The target was a DUF4325 domain-containing protein from Chloroflexota.

Target sequence: MNRIQLAEQIGKYCVTVQDGQRVYAQIYPLLKAAQPVQLDFAGVQVVASPFLNVAVGRLLRDFDSETLNKLLKFENLAVGFKPILRRVIENAKRYYADPKYREAVEAVITKREEDFDAD

Starting nanobody, numbered sequentially along the chain: QVQLQESGGGLVQPGGSLRLSCAASGSISSFDDVGWYRQDPGKGRELVALISSGGSTDYAGSVKGRFTISRDNAKNTVYLEMSSLKPEDTAVYYCNANNLRSGPFDEDFWGQGTQVTVSS

Predicted starting complex, target first:
């Protein structure tokens, strides 16, 4: 099980783009390999949208909501921070609804299926 | 289909009280998180109060001690009791909810909004 203890790895303030990038880089390959990931917010005192936009929102470029709900869990997230997370996700969905991005993602998926069938 | 309907807004004098209601219609049997947000013209929505399915609450600092959020699961209704109202509380108030069985990446629901105006 892939548990990421955010307070231990980045500290009590999950607020910066830079920290968001560190978390994103760590969890993206695990999610791509269909491995469950738990983001553990125990000990985190502040969560802000610049962090969440990069760590979580950017995932919606390459993963759909069903996959992320299945594989990515948010543990010990204080109730007051849940709205920030939901607004980040809502905004990312709108942003990545761009047909160019959606077509590019679908083309990559189709190529993988064709390569698998050829093997 | 789930629809959220706010009610209870209106015009009130400073120091007055209002009770807002958010009722769900359709087949939804329970909400996970329900929140009240407010918005001034040309600004973003601000969280006012939040209540979880387990009853945990959170409030914006500007309303703490004056507003109380509560839920009645039998009626699928959430309330915002507003007291000691100030002109700064003037806004459109929106109800927002998610389904208990949904994940954070599923869509949540918004009401149409109800106007609250605090003016002498």

All structures were computed rather than measured, so every effect on binding is a prediction.

The first candidate combined the CDR3 swaps N98F, P104F, F105Y and E107D, which probably left the binder holding the target far less tightly than the parent sequence (the best design so far). Binder Phe105 had occupied a hydrophobic pocket lined by target Val56, Leu60, Leu68, Leu72, Phe74 and Ile89. The pose shifted, with Phe104 taking over much of that pocket and Tyr105 moving to target Arg86 and Glu90. Binder Phe98 still lay against Arg86, but Asp107 lacked the former salt bridge to target Lys93. The rearrangement may explain the loss, and the swaps were discarded.

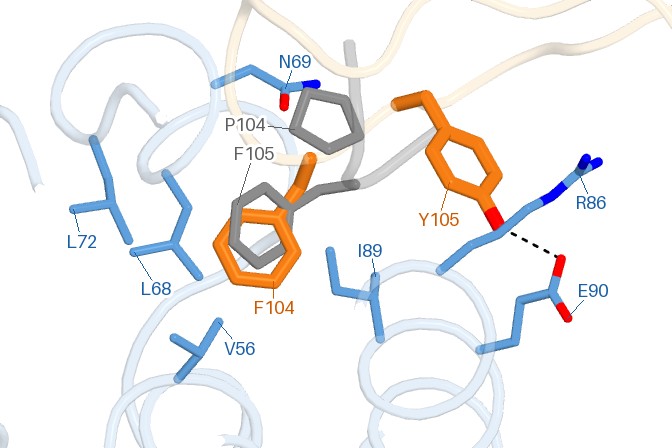
F105Y and P104F near target Val56, Leu68, Leu72, Arg86 and Glu90, with old side chains gray, new ones orange and target residues blue. In every panel, a dashed line is a polar contact in that particular model; some don't hold up in repeat predictions, and the text doesn't count them.

With L50Y and D58S engineered into CDR2, the target was predicted to find the binder an essentially unchanged partner. Binder Tyr50 kept leucine's contacts with target Val79 and Pro83 and also reached Lys82, while Ser58 only grazed the Gly80 that aspartate had rested against. Elsewhere, new hydrogen bonds accompanied a lost salt bridge to target Lys93. Gains and losses may have canceled, and the parent sequence stayed.

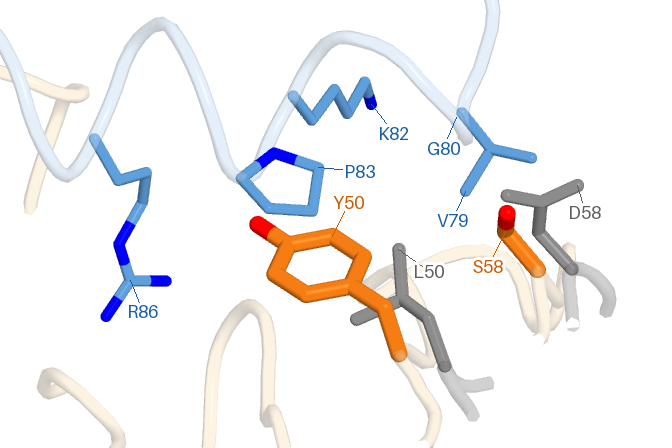
L50Y and D58S with target Val79, Gly80, Lys82 and Pro83.

The CDR3 pair G103H and P104A was evaluated next, and this binder was predicted to bind more strongly than the parent sequence. Binder Ala104 kept proline's contact with target Phe74 and added backbone hydrogen bonds to Asn69 and Arg86. His103, like the glycine before it, made only glancing contact. Removing the proline ring frees a backbone NH and relaxes the loop, which may have allowed the new bonds, although neither swap was tested alone. Both were carried forward.

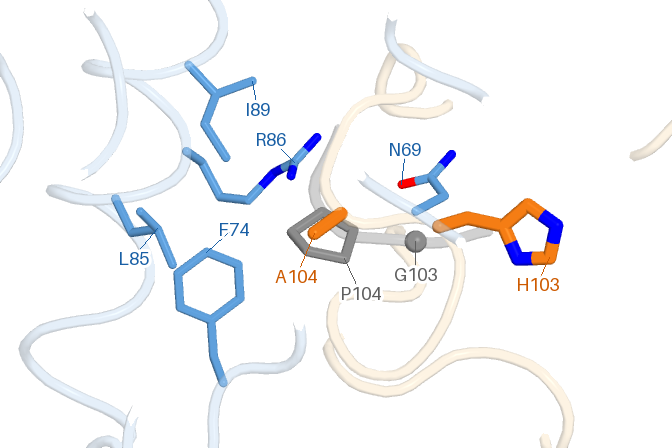
P104A and G103H with target Asn69, Phe74 and Arg86.

Against the target, the variant with S56R in CDR2 and L100V in CDR3 performed worse than the parent sequence in the predictions. Binder Ser56 had sat against target Val79, which Arg56 only brushed. Binder Leu100 had contacted target Lys82 and Leu85, whereas the shorter Val100 exchanged Leu85 for Arg86. Reduced nonpolar contact at either position could have been responsible, and neither swap was kept.

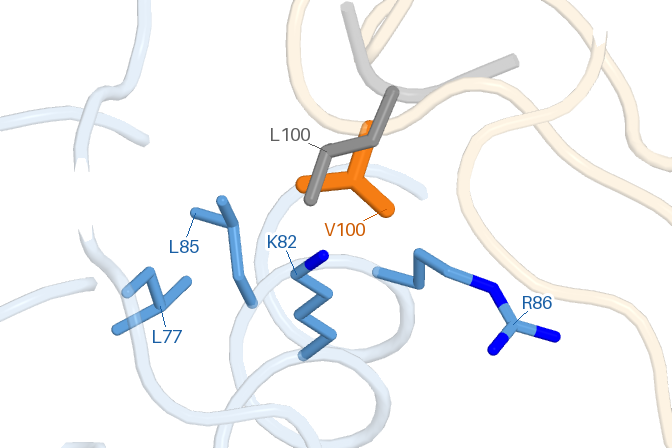
L100V with target Lys82, Leu85 and Arg86.

The complex formed by the target and the binder bearing T57I in CDR2 was likely tighter than with the parent sequence. Threonine and isoleucine alike made only marginal contact with target Val79, so the contacts did not explain the gain. Ile57 was carried forward.

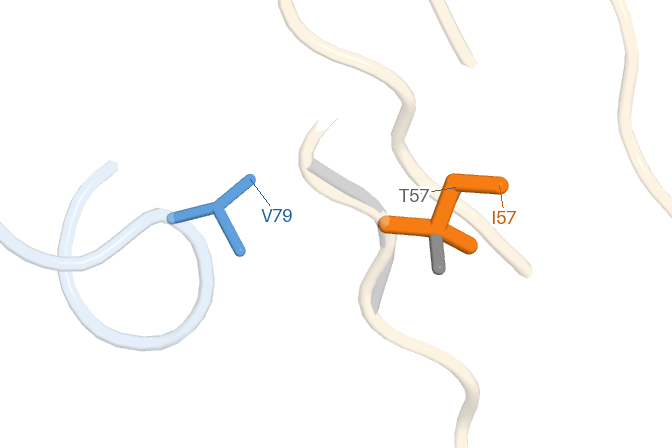
T57I with target Val79.

After the CDR3 swaps H103R and A104V, the modeled interface was plausibly much less stable. Binder Arg103 formed a salt bridge with target Glu66 and settled against Asn69, which histidine had hardly reached. Val104 retained alanine's backbone bonds and its contact with target Phe74, while binder Leu100 replaced Asn98 against target Arg86. These seemingly favorable contacts did not account for the decline, and the parent sequence was retained.

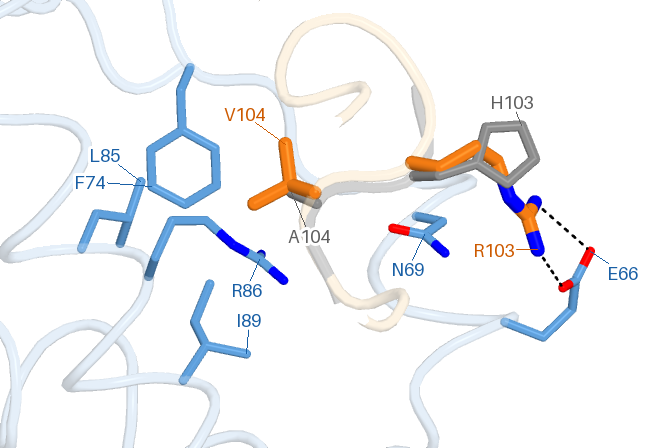
A104V and H103R with target Glu66, Asn69, Phe74 and Arg86.

Together, D33Q in CDR1, S52M and I57F in CDR2, and D106S in CDR3 probably left the binder binding far less tightly. The candidate could not be placed reliably on the target and was dropped. In the parent sequence, binder Asp33 had formed a salt bridge with target Lys82 and Asp106 a hydrogen bond with Asn69, while Ser52 and Ile57 were peripheral. Losing those aspartates was a possible cause, as was the added bulk in CDR2.

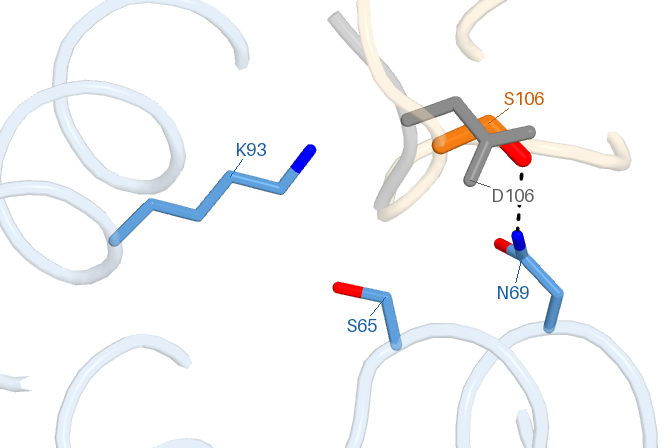
D106S with target Ser65, Asn69 and Lys93.

With D106E and D108E built into CDR3, the target was expected to find the binder a much looser partner. Binder Glu106 kept the backbone bond to target Arg86 but lost aspartate's hydrogen bond to Asn69. Glu108 still paired with Arg86 but came close to the like charge of target Glu90. Binder Glu107 also lost its bridge to target Lys93, although Arg101 gained one to target Glu75. The longer acids apparently positioned the same charges less well, and both were rejected.

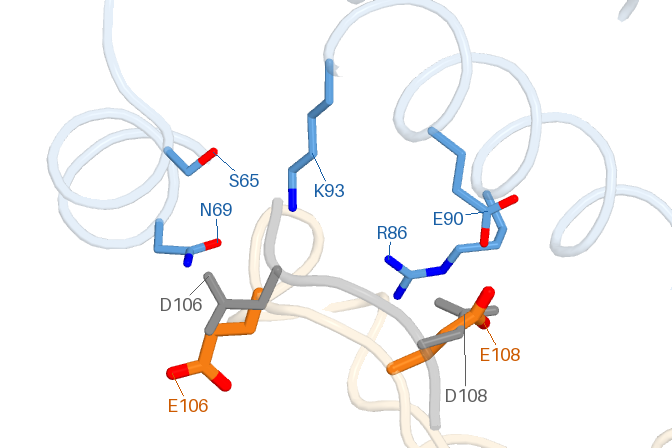
D106E and D108E with target Asn69, Arg86, Glu90 and Lys93.

A104V was then evaluated alone, and this binder was predicted to bind more weakly than the parent sequence. Valine again preserved alanine's contacts with target Asn69, Phe74 and Arg86, but binder Leu100 moved from target Leu85 to Arg86. The branched side chain may have nudged the neighboring loop out of place. This suggested that valine accounted for part of the larger decline seen alongside H103R, and Ala104 stayed.

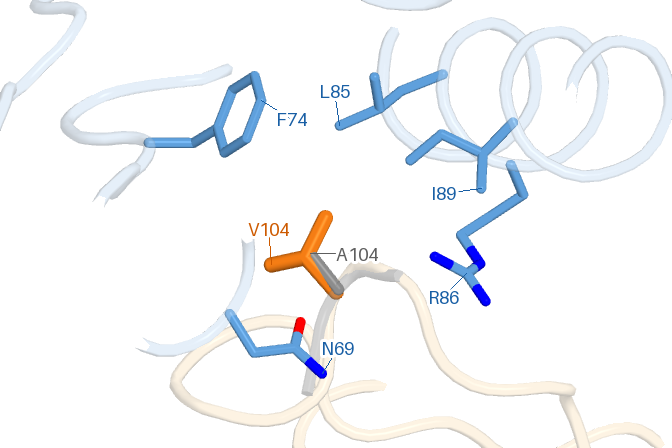
A104V with target Asn69, Phe74, Leu85 and Arg86.

The candidate carrying S56K, L100V, H103P and A104P was predicted to perform far worse against the target than the parent sequence. No dependable binding arrangement emerged, so its contacts were unknown. Consecutive prolines could have distorted CDR3 where binder Ala104 had made backbone bonds to target Asn69 and Arg86. However, Lys56 and Val100 also replaced residues resting on target Val79 and Leu85, respectively. All were discarded.

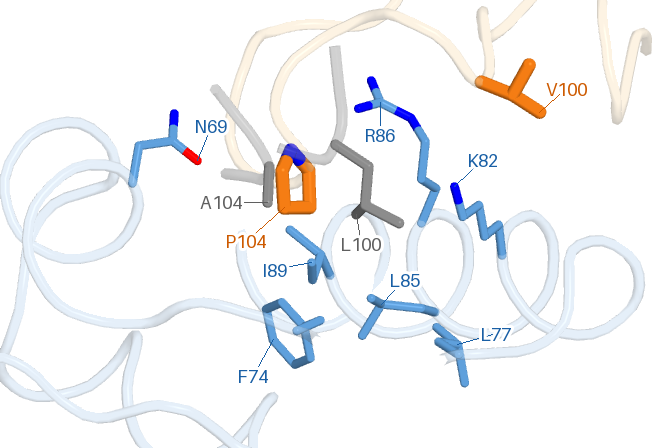
A104P and L100V with target Asn69, Phe74, Leu85 and Arg86.

The complex with the binder bearing L50I in CDR2 and F105V in CDR3 was likely far looser than with the parent sequence. Its geometry was too uncertain to interpret, and it was set aside. Valine was probably too small for the target pocket that Phe105 had filled, although Ile50 might also have disturbed leucine's fit against target Val79 and Pro83.

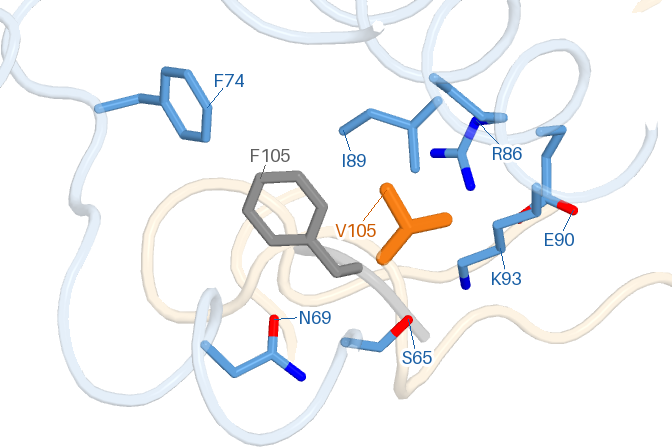
F105V with target Ser65, Asn69, Phe74 and Ile89.

After L100M, S102V, H103R and E107D in CDR3, the computed interface was plausibly more stable. Binder Met100 kept leucine's contacts with target Lys82 and Leu85 and added Arg86, as a long, flexible side chain might allow. Val102 made a backbone hydrogen bond to Lys73, a target strand residue that serine had only skimmed. Arg103 again paired with target Glu66, and Asp107 preserved glutamate's bridge to target Lys93. The gain could not be assigned to one swap, and all four entered the parent sequence.

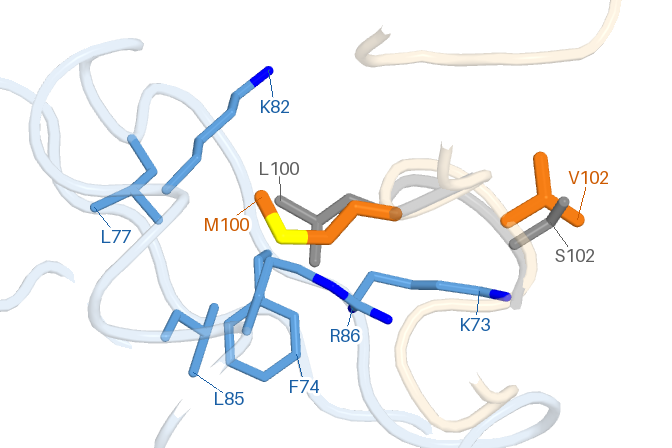
L100M and S102V with target Lys73, Lys82, Leu85 and Arg86.

The CDR3 swaps M100R and R103Q probably left the binder binding less tightly and were not adopted. Binder Arg100 touched the same residues as methionine but brought a positive charge beside target Lys82 and Arg86, while Gln103 gave up the bridge to target Glu66. Elsewhere, binder Arg101 gained contacts with target Phe74 and Glu75, but binder Asp32 lost its bridge to Lys82. Charge repulsion was a reasonable, though unproven, explanation.

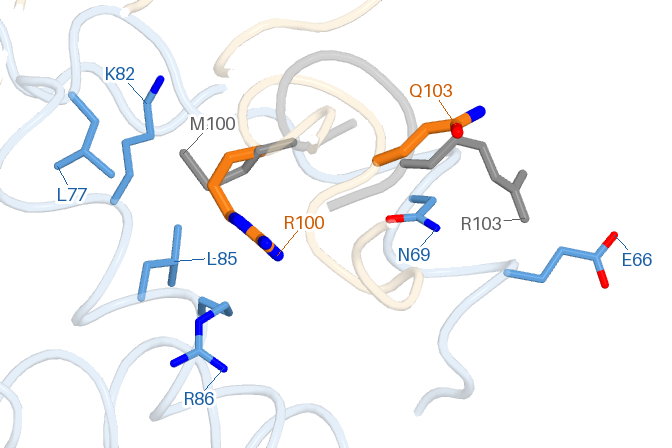
M100R and R103Q with target Glu66, Lys82, Leu85 and Arg86.

With R103Y alone introduced into CDR3, the target was predicted to find the binder about as tight a partner as before. Binder Tyr103 lacked arginine's bridge to target Glu66 and scarcely reached Asn69, and Val102 lost its bond to target Lys73. Those interactions therefore appeared dispensable, unless a new contact between binder Met100 and target Phe74 compensated. This pointed toward Arg100 as the likelier problem in the preceding candidate. Arg103 remained.

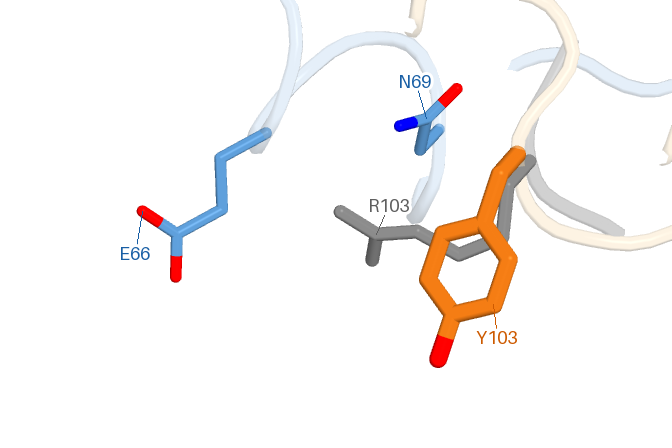
R103Y with target Glu66 and Asn69.

M100V and D107Y were evaluated together in CDR3, and this binder was predicted to bind far more weakly than the parent sequence. Binder Val100 again fell short of target Leu85, and Tyr107 lay against target Lys93 without the charge needed for a salt bridge. Binder Asp32 also lost its pairing with target Lys82. These losses apparently outweighed new contacts from binder Arg101 to target Phe74 and Glu75, and neither swap was kept.

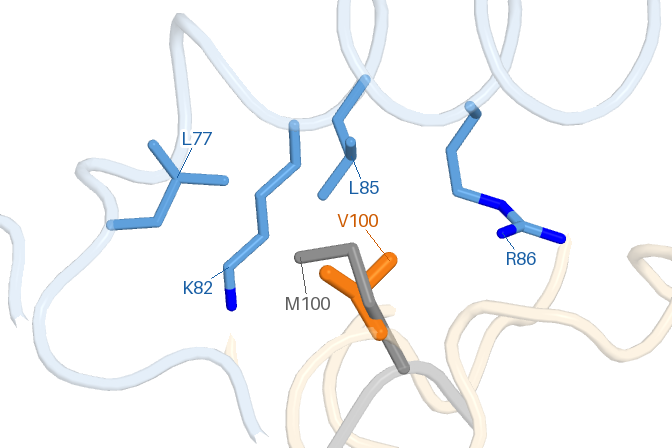
M100V with target Lys82, Leu85 and Arg86.

Against the target, the F105I variant in CDR3 performed far worse than the parent sequence in the predictions. No credible pose was obtained after this single swap. Isoleucine is hydrophobic but smaller and branched near the backbone, so the target pocket appeared to need the size and flat shape of phenylalanine. Phe105 was retained.

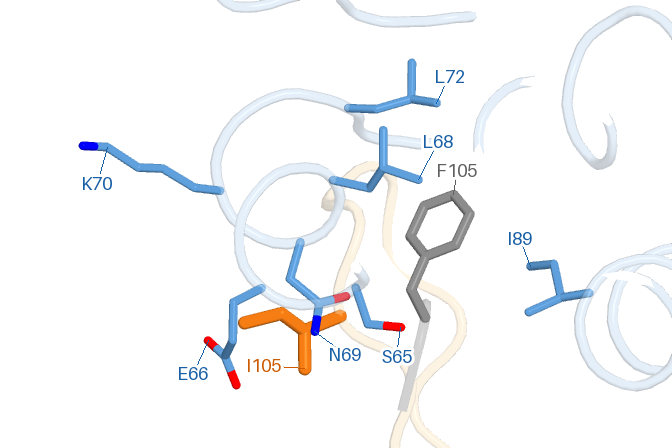
F105I laid onto the parent pose, with target Ser65, Leu68, Leu72 and Ile89.

The complex with the binder bearing D33W in CDR1 and F105L in CDR3 was likely much looser than with the parent sequence. Its pose also remained unresolved, and it was discarded. Binder Trp33 could not replace aspartate's salt bridge to target Lys82, and Leu105 offered the pocket no aromatic ring. Either could have caused the loss.

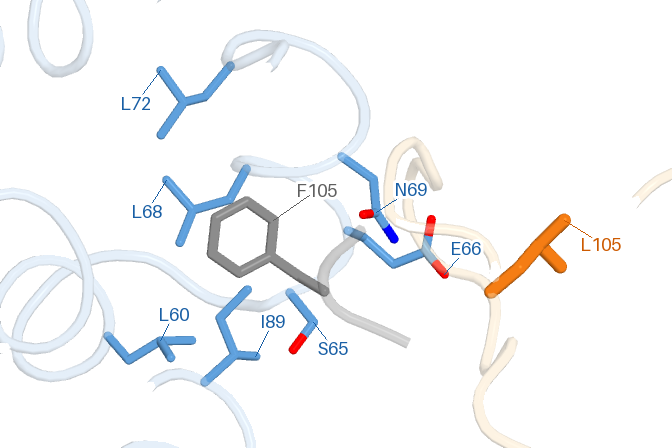
F105L laid onto the parent pose, with target Leu60, Leu68, Leu72 and Ile89.

After D58N in CDR2, the modeled interface was plausibly as stable as before. Asparagine rested on target Val79 and Gly80 just as aspartate had, suggesting that charge mattered little on this neutral patch. The parent sequence was unchanged.

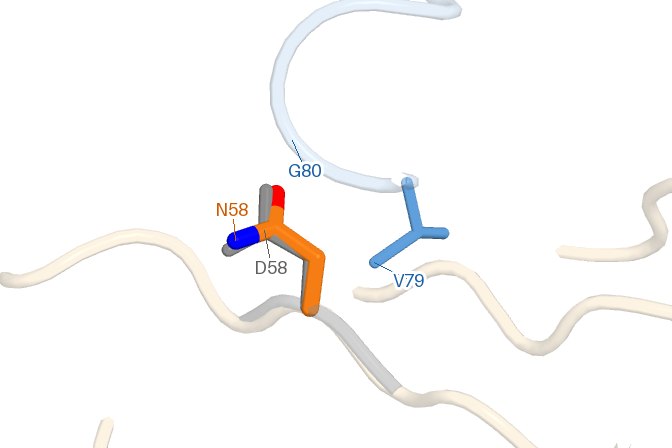
D58N with target Val79 and Gly80.

The best design carried T57I, L100M, S102V, G103R, P104A and E107D relative to the start. It had a confidently modeled interface and was predicted to bind far better than the starting nanobody.

Final sequence: QVQLQESGGGLVQPGGSLRLSCAASGSISSFDDVGWYRQDPGKGRELVALISSGGSIDYAGSVKGRFTISRDNAKNTVYLEMSSLKPEDTAVYYCNANNMRVRAFDDDFWGQGTQVTVSS

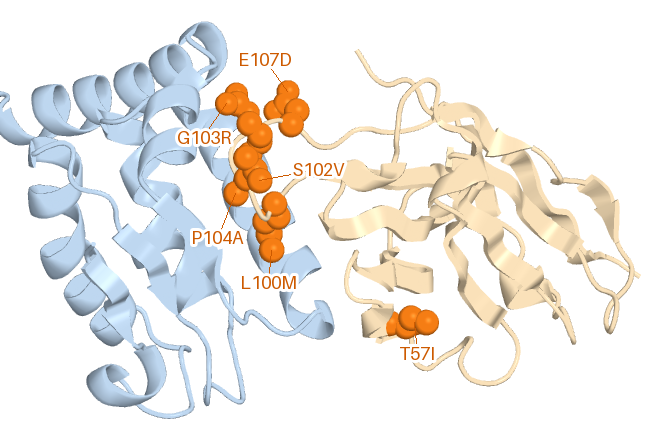
The final complex, with the target pale blue, the binder pale orange and side chains that differ from the start as orange spheres.

Above all, the predictions favored phenylalanine at binder position 105, filling the pocket between the target's helices and its strand residues Leu72 and Phe74. Every candidate that replaced it fared far worse. Beside it, position 104 favored a small alanine over valine, with its backbone bonded to target Asn69 and Arg86. Position 100 suited leucine or methionine reaching target Leu85, whereas valine and arginine appeared only in poorer combinations.

The target's basic residues were matched by binder acids: Asp32 and Asp33 at Lys82, aspartate or glutamate at 107 for Lys93, and Asp108 at Arg86. Binder Asp106 hydrogen-bonded to target Asn69. In CDR2, isoleucine was preferred over threonine at 57 for unclear reasons, while positions 50 and 58, like 103 in CDR3, tolerated some variation. The predictions argued against aliphatic replacements for Phe105 and branching at 104 and, on evidence from combined swaps only, against lengthening Asp106 and Asp108 or removing the acids facing target Lys82 and Lys93.